Biochemist: The target is the PRD domain of the GlcA/glcB genes antiterminator from Staphylococcus carnosus: EVRLTNEIINKSILIMEHDLKYKIDTNSIQYQRFIRHIQFLIRRLQKGEIIQVNDEFGNMLKAHYPLCYNIAVKIIKMMQQHLDVEVYEAELIYLTLHINHFTQQNEKN

The starting minibinder is: MEERRIERFVRRAKRELREAGTREEQFEVIIRFFRAVFDSPDPDHSTRYLAELVEYAEDLRRRR

Backbone model:
Amino acid sequence: EVRLTNEIINKSILIMEHDLKYKIDTNSIQYQRFIRHIQFLIRRLQKGEIIQVNDEFGNMLKAHYPLCYNIAVKIIKMMQQHLDVEVYEAELIYLTLHINHFTQQNEKN
Amino acid sequence: MEERRIERFVRRAKRELREAGTREEQFEVIIRFFRAVFDSPDPDHSTRYLAELVEYAEDLRRRR
Repeated sequence: EVRLTNEIINKSILIMEHDLKYKIDTNSIQYQRFIRHIQFLIRRLQKGEIIQVNDEFGNMLKAHYPLCYNIAVKIIKMMQQHLDVEVYEAELIYLTLHINHFTQQNEKN
Repeated sequence: MEERRIERFVRRAKRELREAGTREEQFEVIIRFFRAVFDSPDPDHSTRYLAELVEYAEDLRRRR
């Protein structure tokens, strides 16, 4: 539902702001694109869609982007609790990469 | 139209994966692909293509 989706989004942003140590500009196009990805992720989880990948790539992400990976883990755990679903590795990989891209676009400031 | 552009990136990524000699090189190929399609207006396809490339890389490693 819309209220549940908005709650998940708000908590995701709080997790990101806390761990990244800066306030996210919710009026930016980068934010709108990032939120669109989160909305589609939530929709996939609610449909029960499972996308699986081998875990070696996830280990490489953890080694290369540990901050973004840990943020993604926290967000995924929060999503699992709110949606009462199990989330698989592909979505963790996907979210880690989006968080990394989002932070790269904002670090130039 | 955007889907055809992403499919071209996928085909190029698969060719580069076949040419990559190490796990680290394969990782770099997949990261480059993701960055190239990051702002796609179709986020569902991006996740599926990412999973497809990761699985393709694993299949190549199993074949050695």

Structural biologist: Every structure and binding effect here is a computer prediction, not a measurement.

Biochemist: What's the likely effect of the binder change R23I?

Structural biologist: Likely a slight loss in binding. R23, in helix 2, forms a salt bridge with target E56 and rests against M60. Isoleucine still touches E56 but gives up the bridge and M60. The starting design remains the template, the best so far, on which each variant is built.

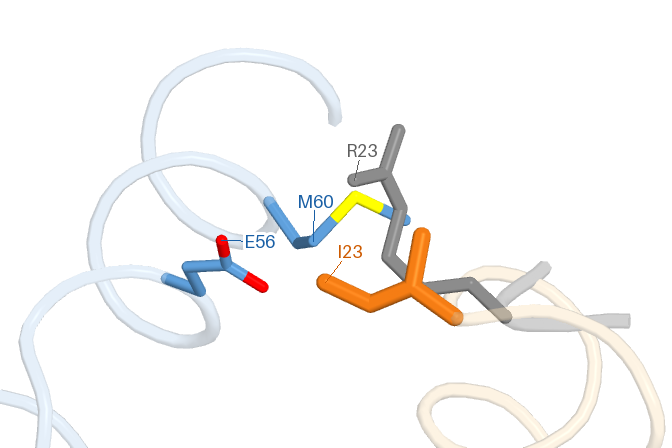
R23I beside target E56 and M60, with the old side chain gray, the new one orange and target residues blue. Only one of the repeated predictions is pictured each time, with dashes for its possible hydrogen bonds; the text goes by what most predictions agree on, which may be fewer bonds.

Biochemist: How does D44W+L50M+A51M look for binding?

Structural biologist: Unremarkable, with predicted binding about unchanged. In helix 3, M51 settles against target I51, V53, A90 and I93. However, W44 loses the salt bridge to target R44, and M50 largely withdraws from target I93, Y94 and L97. Gains and losses may cancel.

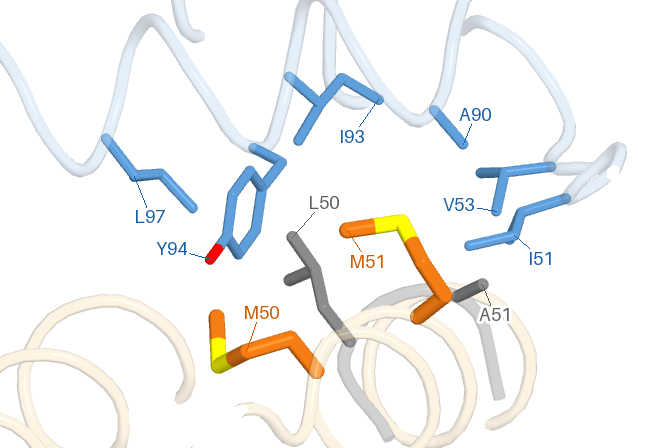
A51M and L50M with target I51, V53, A90, I93, Y94 and L97.

Biochemist: Does F38P improve affinity for the target?

Structural biologist: No, predicted affinity drops. F38, in the binder's loop, lies against target H98 and H101, whereas proline makes no lasting contact. Its constrained backbone may also reshape the loop.

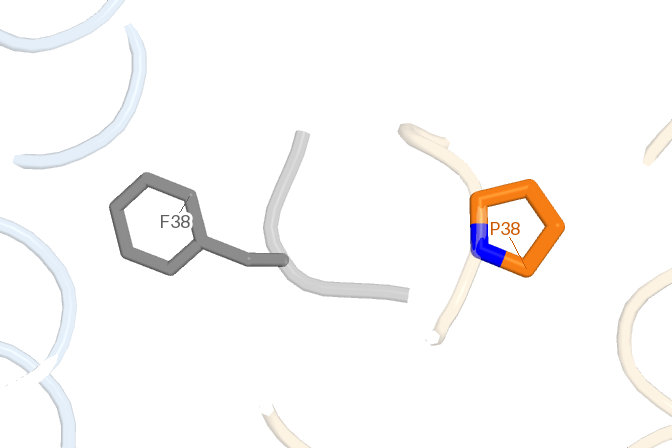
F38P, with the old binder laid onto the new pose.

Biochemist: Does D44Y strengthen or weaken the complex?

Structural biologist: Neither, in the prediction. Tyrosine stays against target F40 but loses R44. New hydrogen bonds, from the binder's P41 backbone to target R36 and from binder S46 to target Y94, may compensate.

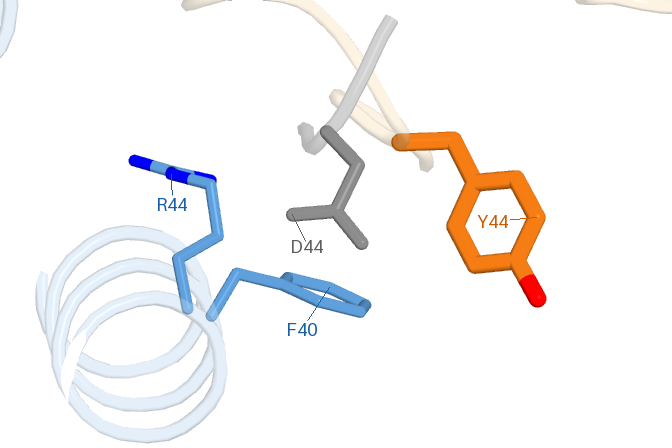
D44Y with target F40 and R44.

Biochemist: Would I31L+F34W+R48H bind any differently from the template?

Structural biologist: Yes, more weakly, as modelled. L31 meets target Y65, and W34 adds target H101 to L97 and H98. H48 touches target I51 but trades the salt bridge with E49 for a hydrogen bond. That trade could be costly, though no single change can be blamed.

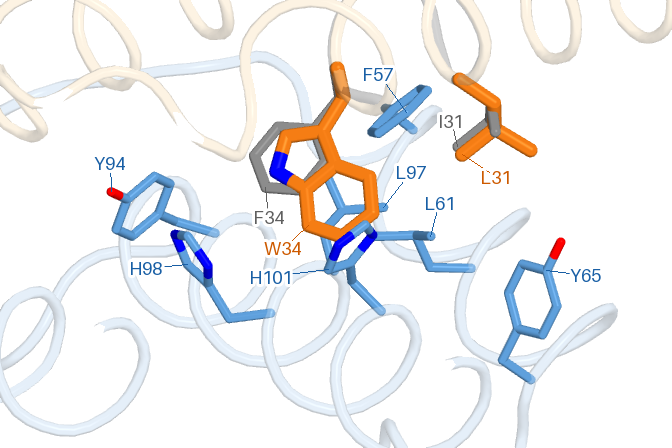
F34W and I31L with target residues including Y65, L97, H98 and H101.

Biochemist: Is the F27L variant worse at binding than the template?

Structural biologist: Yes, it is predicted to be slightly worse. F27, in helix 2, sits among target F57, M60, L61 and H64. Leucine loses L61 and picks up Y65. The broader aromatic ring probably fills this largely hydrophobic patch better.

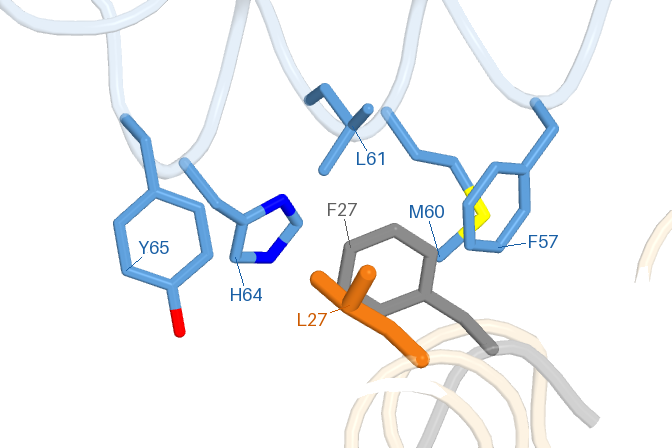
F27L with target F57, M60, L61, H64 and Y65.

Biochemist: What's the likely effect of R35E+P41D+D59W?

Structural biologist: Likely a gain in binding, so this becomes the template. In helix 2, position 35 switches its hydrogen bond from target Y65 to H101. In the loop, D41 makes a backbone hydrogen bond to target R36, where proline has no stable contact. Position 59 stays off the interface. The new polar contacts plausibly help, but the changes share the credit.

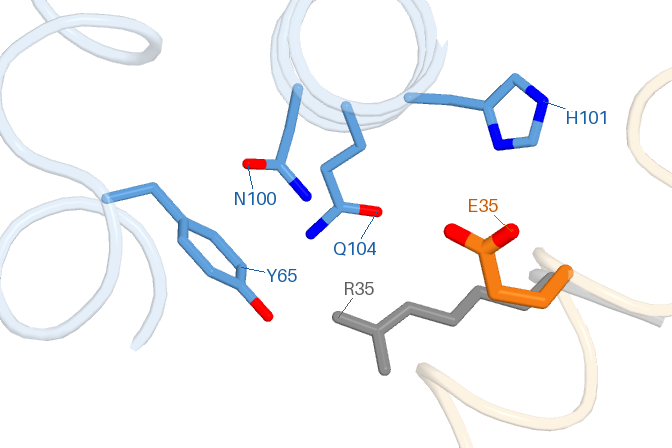
R35E with target Y65, N100, H101 and Q104.

Biochemist: How does D42W look for binding?

Structural biologist: A little poor; predicted binding slips slightly. The loop's D42 only grazes target R36, and tryptophan finds no partner. The cost may be indirect, since the binder's S40 backbone loses its hydrogen bond to R36, and binder R23 its bridge to target E56.

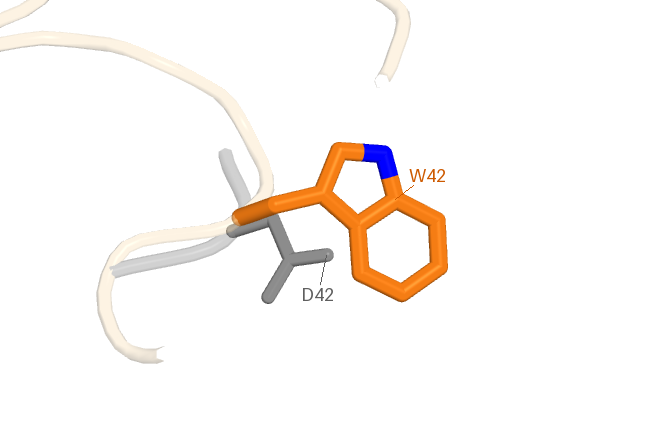
D42W in close-up.

Biochemist: Can you tell me whether R23V+D44Y+E58S improves affinity?

Structural biologist: No, expected affinity is steady. V23 keeps target M60 but loses the E56 bridge. Y44 replaces the bridge to target R44 with packing and hydrogen bonds involving R44 and E49, while S58 turns a glancing contact with target N54 into a hydrogen bond. These exchanges seem to balance.

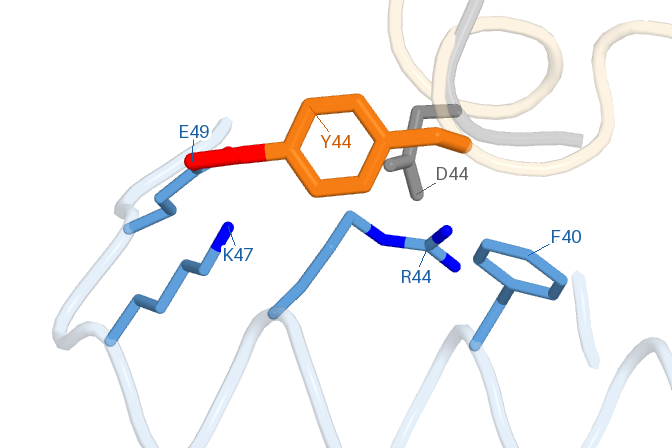
D44Y with target F40, R44, K47 and E49.

Biochemist: Does F38T+D39W+R48F strengthen or weaken the complex?

Structural biologist: It is predicted to weaken it. T38 still touches target H101 but loses a backbone hydrogen bond to H37. W39 leaves target R33, and F48 forfeits the bridge to target E49. Aromatic rings probably suit those two charged partners poorly.

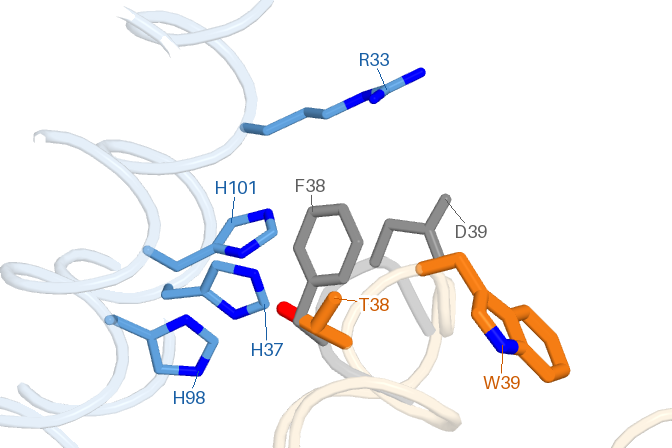
F38T and D39W with target R33, H37, H98 and H101.

Biochemist: Would F38A bind any differently from the template?

Structural biologist: Yes, more strongly in the prediction, making it the new template. Alanine keeps both the backbone hydrogen bond to target H37 and the contact with H101, while the binder's D39 gains hydrogen bonds to target H101 and Q105. Removing the ring may give its neighbour room to reach them.

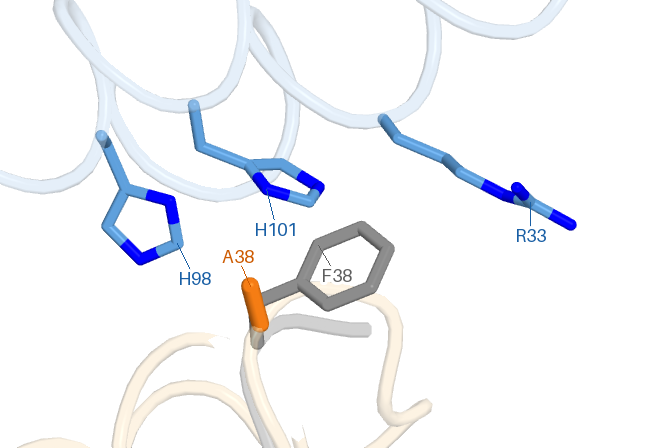
F38A with target R33, H98 and H101.

Biochemist: Is the F34H+D39H+E58R variant worse at binding than the template?

Structural biologist: Yes, far worse, as computed. H34 retains target L97 and H98 and adds a hydrogen bond to H98. H39 keeps its partners but loses the salt bridge to target R33. R58 turns a like-charge encounter with target E56 into a bridge. So much survives that contacts alone hardly explain the size of the drop; burying a polar ring at 34 and removing the charge at 39 are plausible causes.

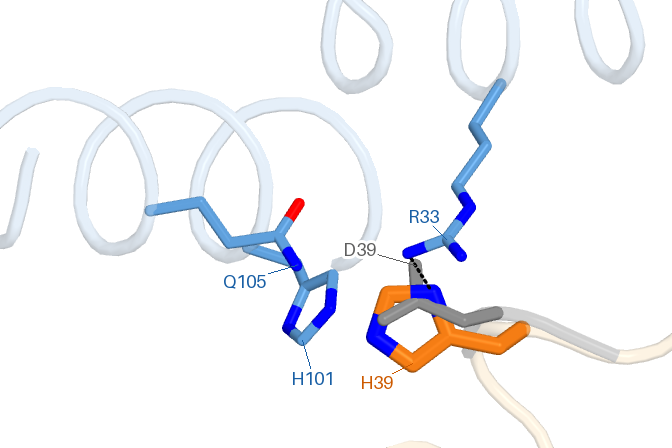
D39H with target R33, H101 and Q105.

Biochemist: What's the likely effect of A38Y+D41W+E55M?

Structural biologist: Likely a loss in binding. Y38 reaches target H98, but the loop's backbone hydrogen bonds to target H37 and R36 disappear, as do binder D39's bonds to target H101 and Q105. M55 keeps target V53 without hydrogen bonding to N54. Bulky rings may be disrupting the loop's polar network.

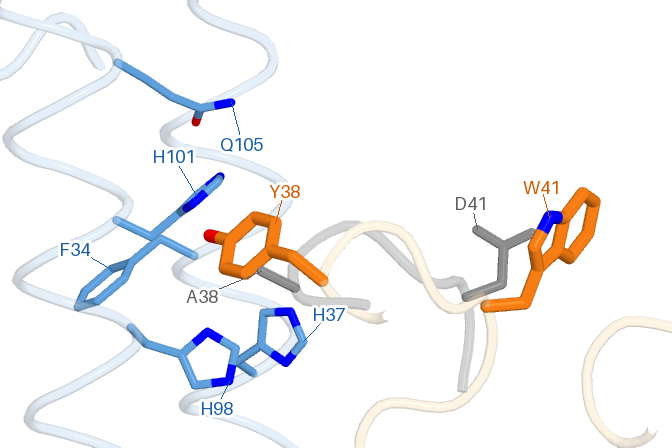
A38Y and D41W with target F34, H37, H98, H101 and Q105.

Biochemist: How does R23Q look for binding?

Structural biologist: Unremarkable, with modelled binding essentially unchanged. Glutamine stays against target M60 and hydrogen bonds to E56, suggesting that the salt bridge there is dispensable.

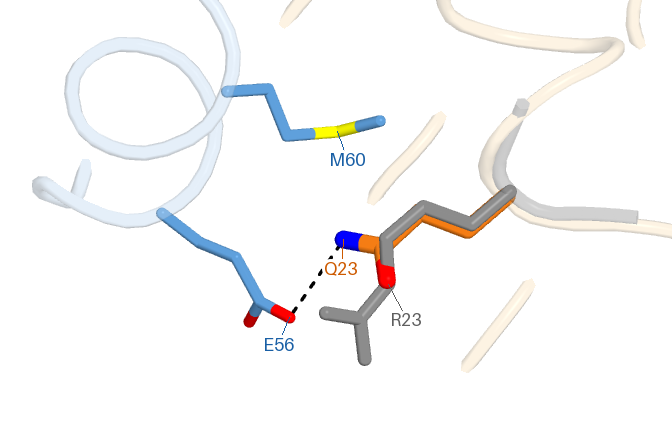
R23Q with target E56 and M60.

Biochemist: Does R23A+A38D+V54I improve affinity?

Structural biologist: No, predicted affinity drops. A23 loses target E56 and only brushes M60. In helix 3, I54 adds target D55 and I93 to V53 and F57. D38 gains hydrogen bonds to target H98 and H101, but binder E35 and D39 lose theirs to H101, perhaps because the clustered acids compete for it.

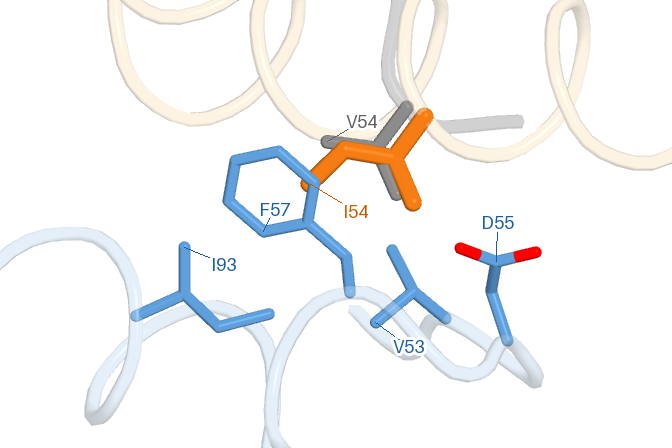
V54I with target V53, D55, F57 and I93.

Biochemist: Does R23Q+V54I+E55Q strengthen or weaken the complex?

Structural biologist: Neither, by prediction. Q23 again swaps the bridge to target E56 for a hydrogen bond, I54 reaches target I93, and Q55 moves its hydrogen bonding from target N54 to the backbone of Q52. These modest substitutions appear to be tolerated together.

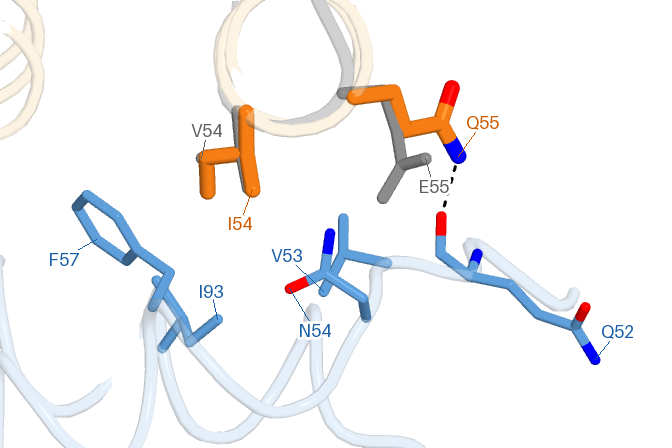
V54I and E55Q with target Q52, V53, N54, F57 and I93.

Biochemist: Would R23Q+T47I+E58D bind any differently from the template?

Structural biologist: Yes, it is expected to bind more strongly, and it becomes the template. In helix 3, I47 keeps threonine's contacts with target R44 and Y94 and adds I51 and E91. Binder F34, P43 and S46 also engage Y94. Q23 retains only target M60, and D58 hydrogen bonds to target N54 while remaining near the like-charged E56. Since R23Q alone is neutral, tighter packing around Y94 is a plausible explanation, though T47I is never isolated.

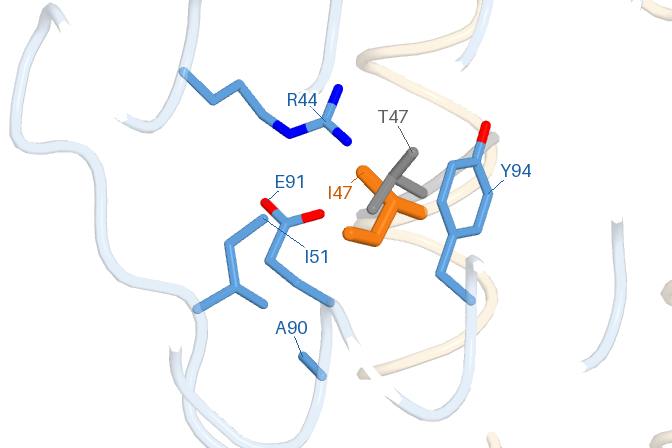
T47I with target R44, I51, A90, E91 and Y94.

Biochemist: Which design is best overall?

Structural biologist: That one, carrying R23Q+R35E+F38A+P41D+T47I+E58D+D59W. It is predicted to bind far better than the start, with a confidently modelled interface: MEERRIERFVRRAKRELREAGTQEEQFEVIIRFFEAVADSDDPDHSIRYLAELVEYADWLRRRR

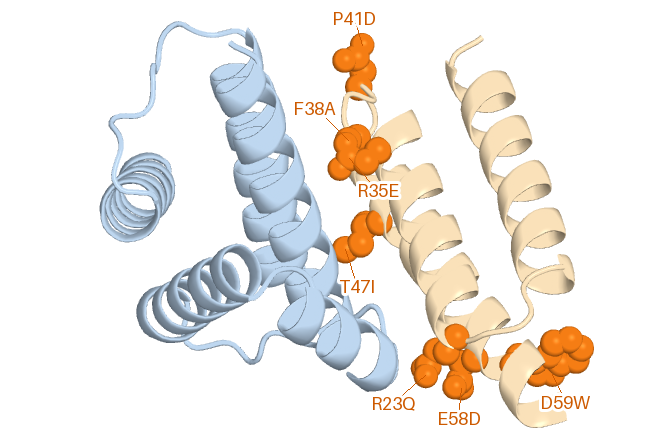
The whole final complex, with the target pale blue, the binder pale orange and side chains that differ from the start as orange spheres.

Biochemist: What does this target want from a binder?

Structural biologist: The predictions favor hydrophobic helix faces bordered by polar contacts. On helix 2, they favor phenylalanine at 27, against target F57, M60, L61, H64 and Y65, and probably at 34, against target Y94, L97 and H98. On helix 3, aliphatic I47, L50 and V54 cover target I51, V53, F57, I93 and Y94, while R48 pairs with target E49.

Around the loop, they favor a small alanine at 38, acids at 35 and 39 facing target H101 and R33, and backbone hydrogen bonds to target R36 and H37. Binder positions 23 and 44 are more forgiving, accepting glutamine and tyrosine respectively.

They disfavor proline at 38 and, mildly, isoleucine at 23, leucine at 27 and tryptophan at 42. With less certainty, because these come from combined changes, they also argue against bulky rings at 39 or 41, another acid at 38, and replacing F34 or R48.